A histidine on a β-strand is the landmark of this site on an acyl-CoA thioesterase from Chloroflexota. A 68-residue minibinder was modelled against it. All structures and binding effects described here came from prediction, not from laboratory measurement.

Target: MLDGFNHTHAINVRFKDIDVLGHVNNAVILTYVESARVPFLVALDIRSPRAGVGDIAFIVAHINCDFRQPIFYGQKVEVGTRVSRIGKTSLRLDHRVEADGELAAEGYCVLVHFDYATQKSTPVTPEMVRKIEAFEGKKLGAAA

Starting binder: MEITFEVAEGVRMRLRKEGDHLILDLDVTDLLEYPGYSSEEVVEKIKEKQKEVAEKYPEFSEFFPSFN

Here is the predicted structure of the unmutated complex.
């Protein structure tokens, strides 16, 4: 089950997600993780629900994913997302994808807090740290 | 065994077999030149590369079924 995740997101597996062998393609699983990430950041109150490129945003710099079991059409798919580390200008988010309650894929991504106006990374603010730690229920700052 | 390749300009993918499952790492190599690819475009490029990988590296083929 999604123990250790305070945020979960249900995925509607579409027929077009299925390859010729009846499995969800591994690249498509990355889109499930993405679909869960946006509502998660909005729920943390560190991302505007308005989509699009703003002056400052969290952007993906790295995705790691371990594909454990195939996902089949008709399964109940859920994605758990959590912040596991807060860096100076970045966040590490863990993800866990379960199909019918079984581990299908898991890993993490690194998001960089990025200022498009300056074209540089920018610090995660103390207010963001407070919101994240309150949501996750624990201290996560890298270097206090 | 680990293989590394560029799936799109500025987007690098690493694949590693760990026992019976696949581990994927995707890196954006230059944030200043981060391409304006949509998630759909990146996924399609990954699918194209998966076919090439399955043909060239038989040990990965079980993870990448053929695409029509």

The binder's third strand paired with the target's Ala61 to Phe67, passing that histidine, His62. Its first two helices and its tail met neighbouring surfaces. Below, residues belong to the binder unless assigned to the target.

## Variant 1: positions 32 and 43

The changes p.Leu32Phe and p.Val43Asp replaced a leucine against target Gln119 and a valine against target Ala27 and Thr31. The variant ranked worse. Phe32 reached target Ile59, Val112 and Phe114, but Asp43 hardly met the valine's partners, and hydrogen bonds from Asp27 and Gln50 disappeared. A carboxylate probably suited that small, uncharged patch poorly.

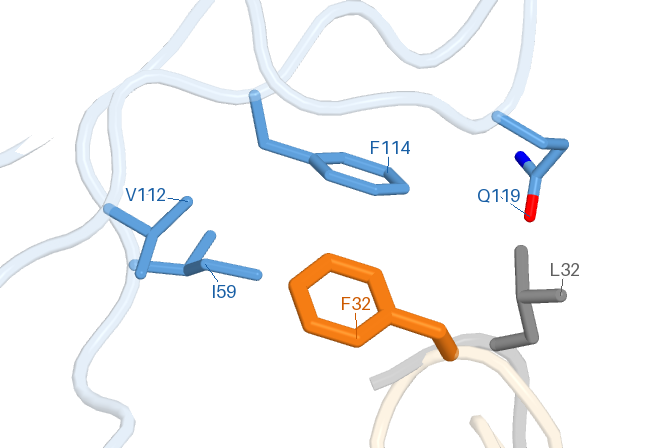
The change p.Leu32Phe near target Ile59, Val112, Phe114 and Gln119, with the old side chain gray, the new orange and the target blue. Here and below, any dashes link polar atoms that lie close in one sampled model; the discussion ignores those that don't recur across predictions.

## Variant 2: positions 14, 26 and 47

Before p.Arg14Tyr, p.Leu26Ala and p.Lys47Pro, Arg14 grazed target His62, Leu26 lay against target Ile63, and Lys47 against target Asn25. The predicted effect was strongly negative. Ala26 kept the backbone hydrogen bonds but lost the packing, while Tyr14 and Pro47 had no lasting contact. Proline may also have distorted the second helix.

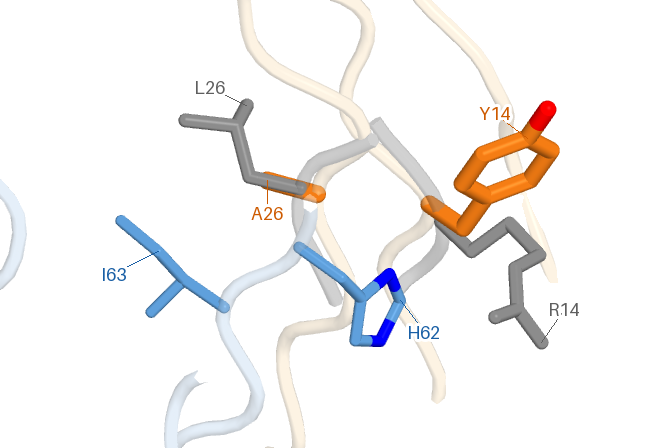
The changes p.Leu26Ala and p.Arg14Tyr beside target His62 and Ile63.

## Variant 3: positions 14, 24 and 46

Next came p.Arg14Phe, p.Leu24Lys and p.Ile46Glu. Arg14 had brushed target His62, Leu24 had nestled against target Leu30 and Phe67, and Ile46 against target Ala27. The variant came out far behind in the prediction and could not be placed reliably. Putting charges at two hydrophobic contacts was a plausible cause.

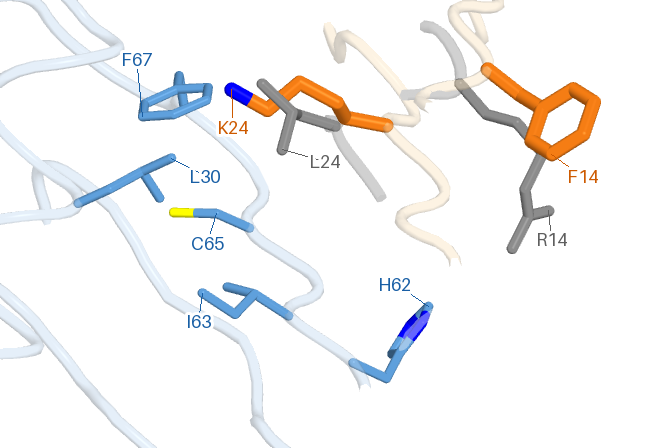
The changes p.Leu24Lys and p.Arg14Phe, laid onto the earlier pose, near target Leu30, His62 and Phe67.

## Variant 4: positions 21 and 63

In p.His21Phe and p.Phe63His, the outgoing histidine had hydrogen-bonded to target Asp66 and leaned on target Arg68, while the phenylalanine skimmed target Asn26. The pair was predicted to be very damaging. No dependable pose emerged, although phenylalanine's inability to hydrogen-bond with the aspartate may have mattered.

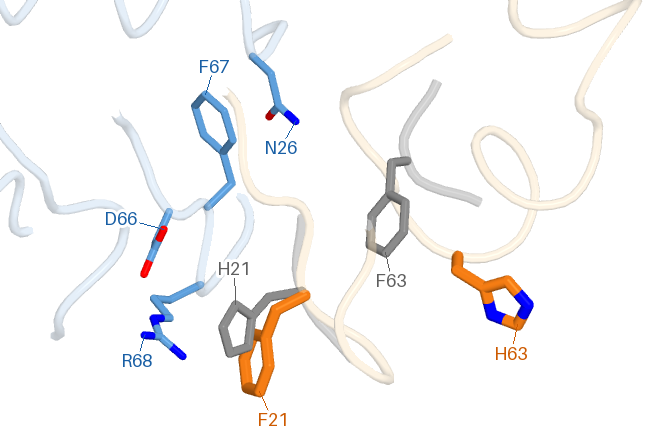
The changes p.His21Phe and p.Phe63His with target Asn26, Asp66 and Arg68.

## Variant 5: positions 25 and 27

The changes p.Asp25Asn and p.Asp27Thr replaced two aspartates hydrogen-bonded to target His62, the first also to target Asn64. This variant ranked better, and both changes were carried forward. The hydrogen bonds survived, though Leu26 stopped packing against target Ile63. Contacts alone did not explain the gain; neutral groups may be cheaper to shield from water than carboxylates.

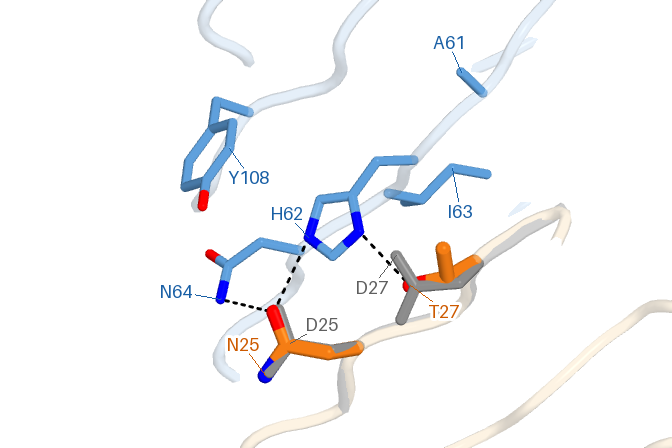
The changes p.Asp25Asn and p.Asp27Thr opposite target His62 and Asn64.

## Variant 6: positions 47, 62 and 64

This variant combined p.Lys47Asn, p.Glu62Tyr and p.Phe64Leu. Lys47 had rested on target Asn25; Glu62 and Phe64 had grazed target Leu21, and Phe64 also target Asn26. It fell behind the best design so far in the prediction. The shorter Asn47 scarcely reached its partner, the other two made no lasting contact, and Gln50 lost its hydrogen bond, suggesting a looser hold around target Asn25.

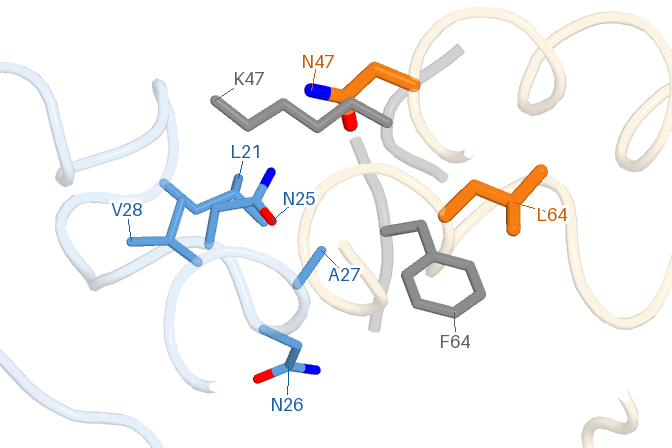
The changes p.Lys47Asn and p.Phe64Leu near target Leu21, Asn25 and Asn26.

## Variant 7: positions 24, 26 and 46

The changes p.Leu24Met, p.Leu26Phe and p.Ile46Leu altered residues meeting target Phe67, the backbone of target Ile63, and target Ala27, respectively. They were predicted to impair binding. Those contacts persisted and Phe26 added packing against target Ile63, but Val43 left target Ala27 and Thr31. The bulkier ring may have displaced the second helix.

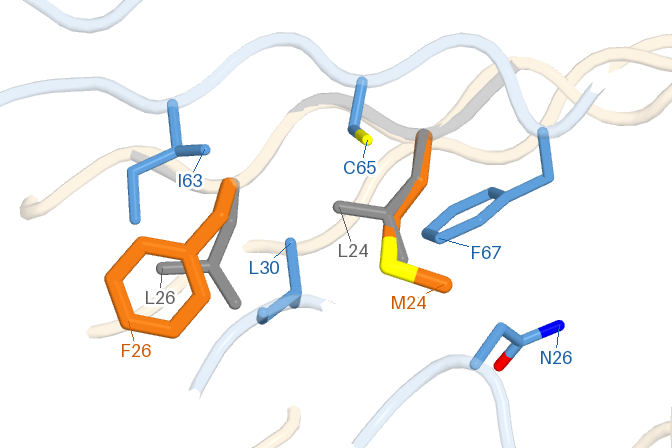
The changes p.Leu24Met and p.Leu26Phe near target Leu30, Ile63 and Phe67.

## Variant 8: positions 23 and 26

Before p.Ile23Leu and p.Leu26Asp, Ile23 lay against target Asp66, and Leu26 made backbone bonds with target His62 and Ile63. The variant ranked far worse, and its placement was uncertain. Burying a charge beside target Ile63 seemed a likelier problem than the conservative swap at 23.

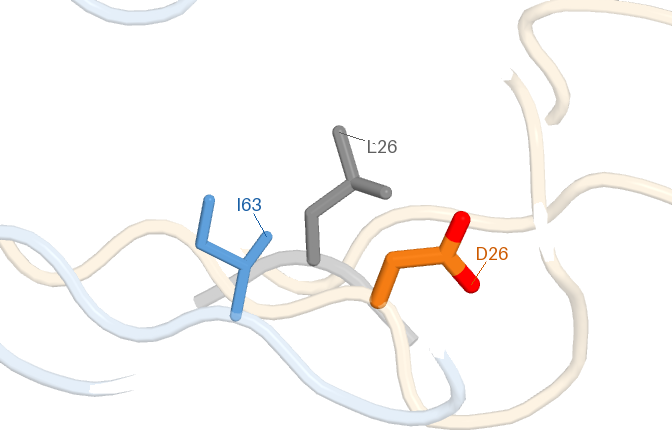
The change p.Leu26Asp beside target Ile63.

## Variant 9: positions 25, 50 and 63

With p.Asn25Ile, p.Gln50His and p.Phe63Asp, the residues replaced were an asparagine bonded to target His62 and Asn64, a glutamine bonded to target Asn25, and a phenylalanine skimming target Leu21 and Asn26. The predicted effect was sharply negative. Ile25 merely rested against target Asn64, and neither His50 nor Asp63 held a contact. The lost hydrogen bonds probably contributed.

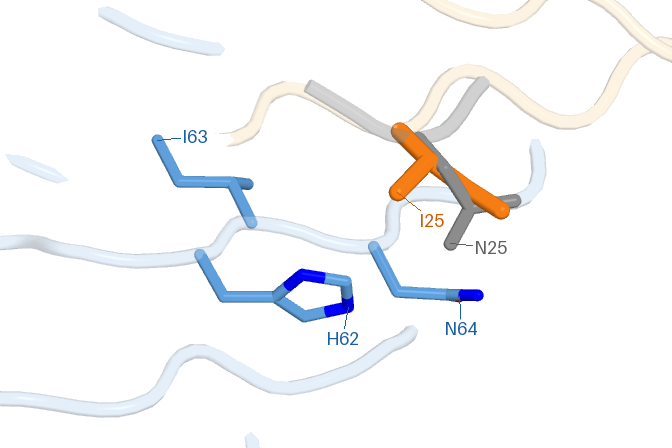
The change p.Asn25Ile facing target His62 and Asn64.

## Variant 10: positions 21, 32 and 35

Next were p.His21Arg, p.Leu32Glu and p.Pro35Leu. His21 had hydrogen-bonded to target Asp66, Leu32 had touched target Gln119, and Pro35 had no regular partner. The variant came out ahead in the prediction, and all three changes were kept. Arg21 formed a salt bridge with target Asp66, despite the like charge of target Arg68 nearby. Leu35 settled against target Phe114 and Tyr116, while Glu32 made no lasting contact. The charge pair, the hydrophobic packing or both could explain the gain.

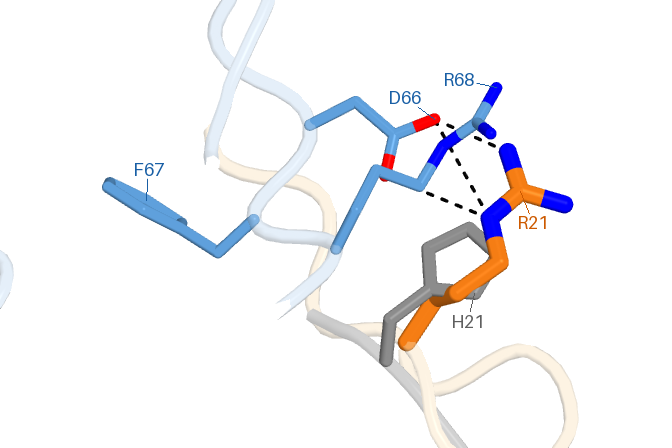
The change p.His21Arg beside target Asp66 and Arg68.

## Variant 11: positions 24 and 47

The changes p.Leu24Phe and p.Lys47Arg enlarged residues lying against target Leu30 and Phe67, and target Asn25, respectively. They were predicted to be tolerated, ranking about level, and were not retained. Both kept their partners, and Arg47 also reached target Ala27. Preserving each side chain's chemical character probably preserved the fit.

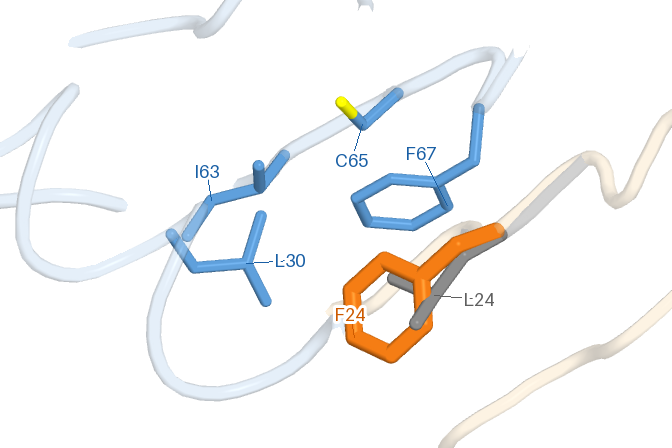
The change p.Leu24Phe near target Leu30 and Phe67.

## Variant 12: positions 34, 65 and 67

This variant carried p.Tyr34Val, p.Pro65Tyr and p.Phe67His. Tyr34 had grazed target Val60, Pro65 had sat against target Asp19 and Leu21, and the binder's Phe67 by now had no regular partner. It ranked worse. Val34 lost contact, His67 only brushed target Val20, and Tyr65 kept target Leu21 alone. Proline's rigid ring may have helped seat the tail.

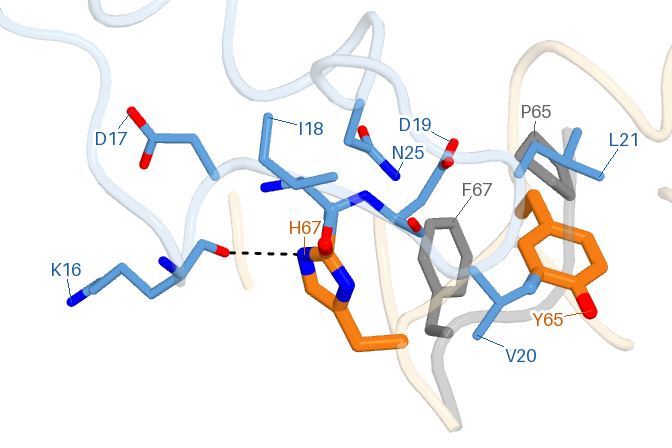
The changes p.Pro65Tyr and p.Phe67His near target Asp19, Val20 and Leu21.

## Variant 13: positions 63 and 65

Before p.Phe63Trp and p.Pro65Met, Phe63 skimmed target Asn26, and Pro65 met target Asp19 and Leu21. The predicted effect was negative. Trp63 only grazed target Phe67, and Met65, like tyrosine before it, kept target Leu21 but lost target Asp19, again suggesting that proline fitted this loop better.

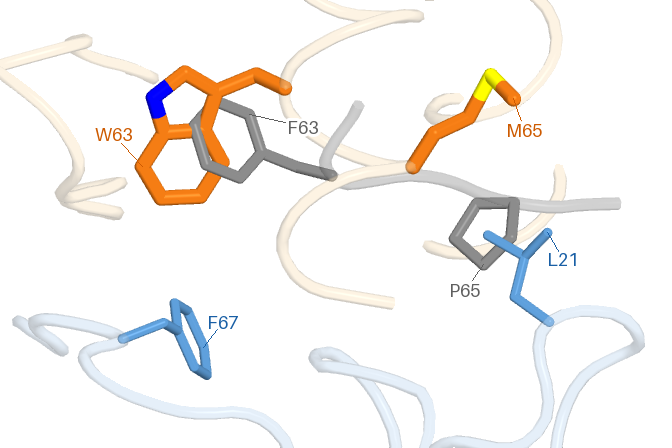
The changes p.Pro65Met and p.Phe63Trp near target Leu21 and Phe67, with the old binder laid onto the new pose.

## Variant 14: positions 25, 27 and 67

The changes p.Asn25His, p.Thr27Gln and p.Phe67His replaced both side chains hydrogen-bonded to target His62, plus an unengaged tail residue. The variant was predicted to impair binding. His25 kept that bond but lost the one to target Asn64, Gln27 touched target His62 without bonding, and His67 stayed unengaged. Larger side chains apparently disturbed the hydrogen-bond geometry.

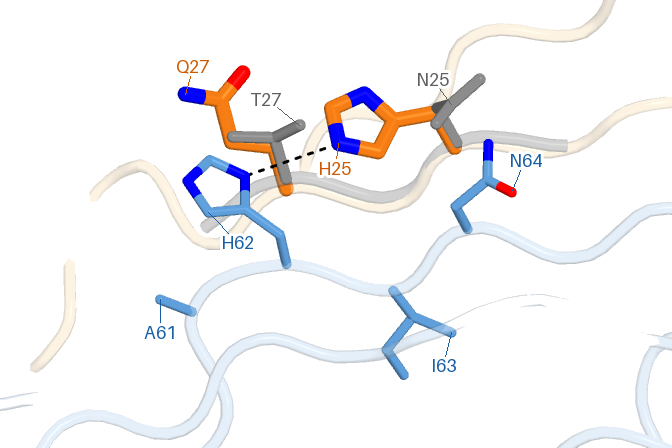
The changes p.Asn25His and p.Thr27Gln opposite target His62 and Asn64.

## Variant 15: positions 23, 26 and 68

Here p.Ile23Arg, p.Leu26Tyr and p.Asn68Arg replaced residues that lay against target Asp66, paired with target Ile63, and brushed target Val20, respectively. The variant landed far behind in the prediction. With no trustworthy pose, crowding by Tyr26 was only one possible explanation.

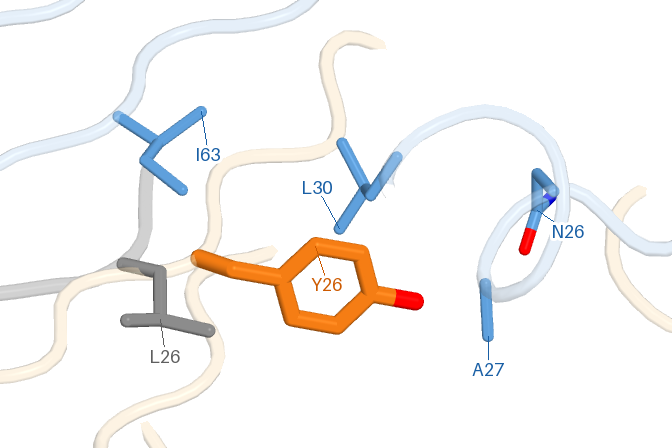
The change p.Leu26Tyr, laid onto the earlier pose, near target Ala27, Leu30 and Ile63.

## Variant 16: positions 27 and 64

Before p.Thr27Ser and p.Phe64His, Thr27 hydrogen-bonded to target His62, and Phe64 skimmed target Asn26. This pair ranked worse. Ser27 kept the bond and His64 met target His23, but Pro65 lost target Asp19. The tail may have shifted, or threonine's preference for strands may have been missed.

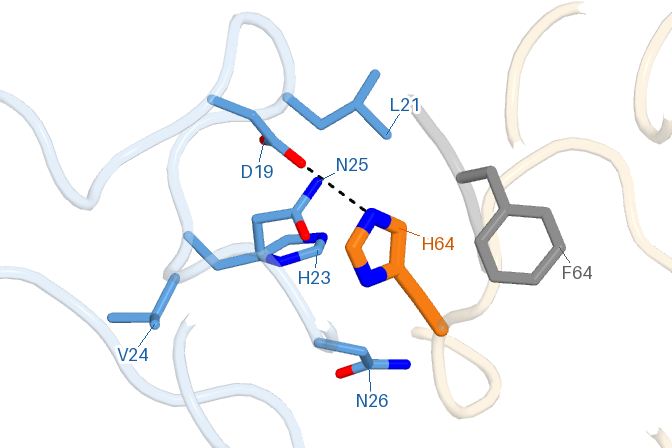
The change p.Phe64His near target Asp19, His23 and Asn26, with the old binder laid onto the new pose.

## Variant 17: positions 21, 26 and 35

The changes p.Arg21Leu, p.Leu26Phe and p.Leu35Arg replaced the salt-bridge partner of target Asp66, a strand residue paired with target Ile63, and the leucine against target Phe114 and Tyr116. They were predicted to be severely damaging, and no reliable arrangement was found. Phe26 had appeared in the milder setback of variant 7, so the changes at 21 and 35 probably added to the cost.

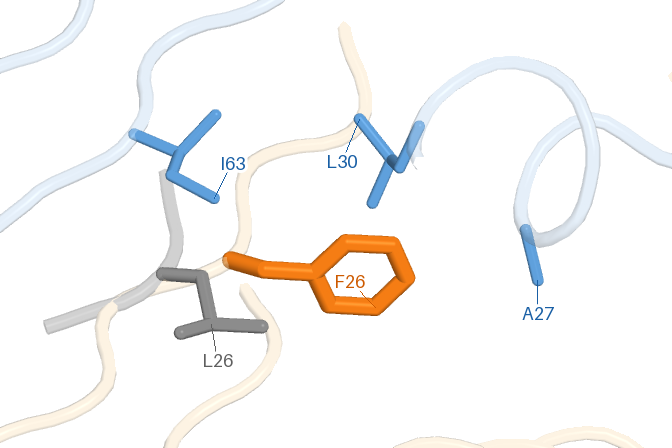
The change p.Leu26Phe, laid onto the earlier pose, near target Ala27, Leu30 and Ile63.

## The resulting design

Variant 10 was the overall best, ranking above the start with a confidently predicted interface. It carried p.His21Arg, p.Asp25Asn, p.Asp27Thr, p.Leu32Glu and p.Pro35Leu.

Final binder: MEITFEVAEGVRMRLRKEGDRLILNLTVTDLEEYLGYSSEEVVEKIKEKQKEVAEKYPEFSEFFPSFN

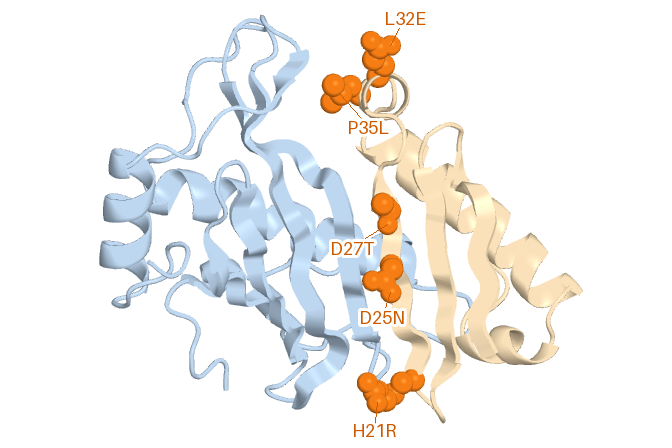
The final complex, with the target pale blue, the binder pale orange and the changed side chains as orange spheres.

## What the target wants

The predictions favored a strand whose positions 22, 24, 26 and 28 paired with target Phe67, Cys65, Ile63 and Ala61. Along it, they favored arginine at 21 for target Asp66, a hydrophobic leucine or phenylalanine at 24, leucine at 26, and compact, neutral hydrogen-bonding residues at 25 and 27 for target His62 and Asn64.

Around the strand, they favored leucines at 31 and 35 for target Ile59, Phe114 and Tyr116, a hydrophobic residue at 46 for target Ala27, lysine or arginine at 47 and glutamine at 50 for target Asn25, and proline at 65 for target Asp19 and Leu21.

They argued against charges at hydrophobic contacts, any of the tested replacements for Leu26, and loss of the polar contacts at 21 and 25. Because every variant combined changes, each single-position preference remained an inference.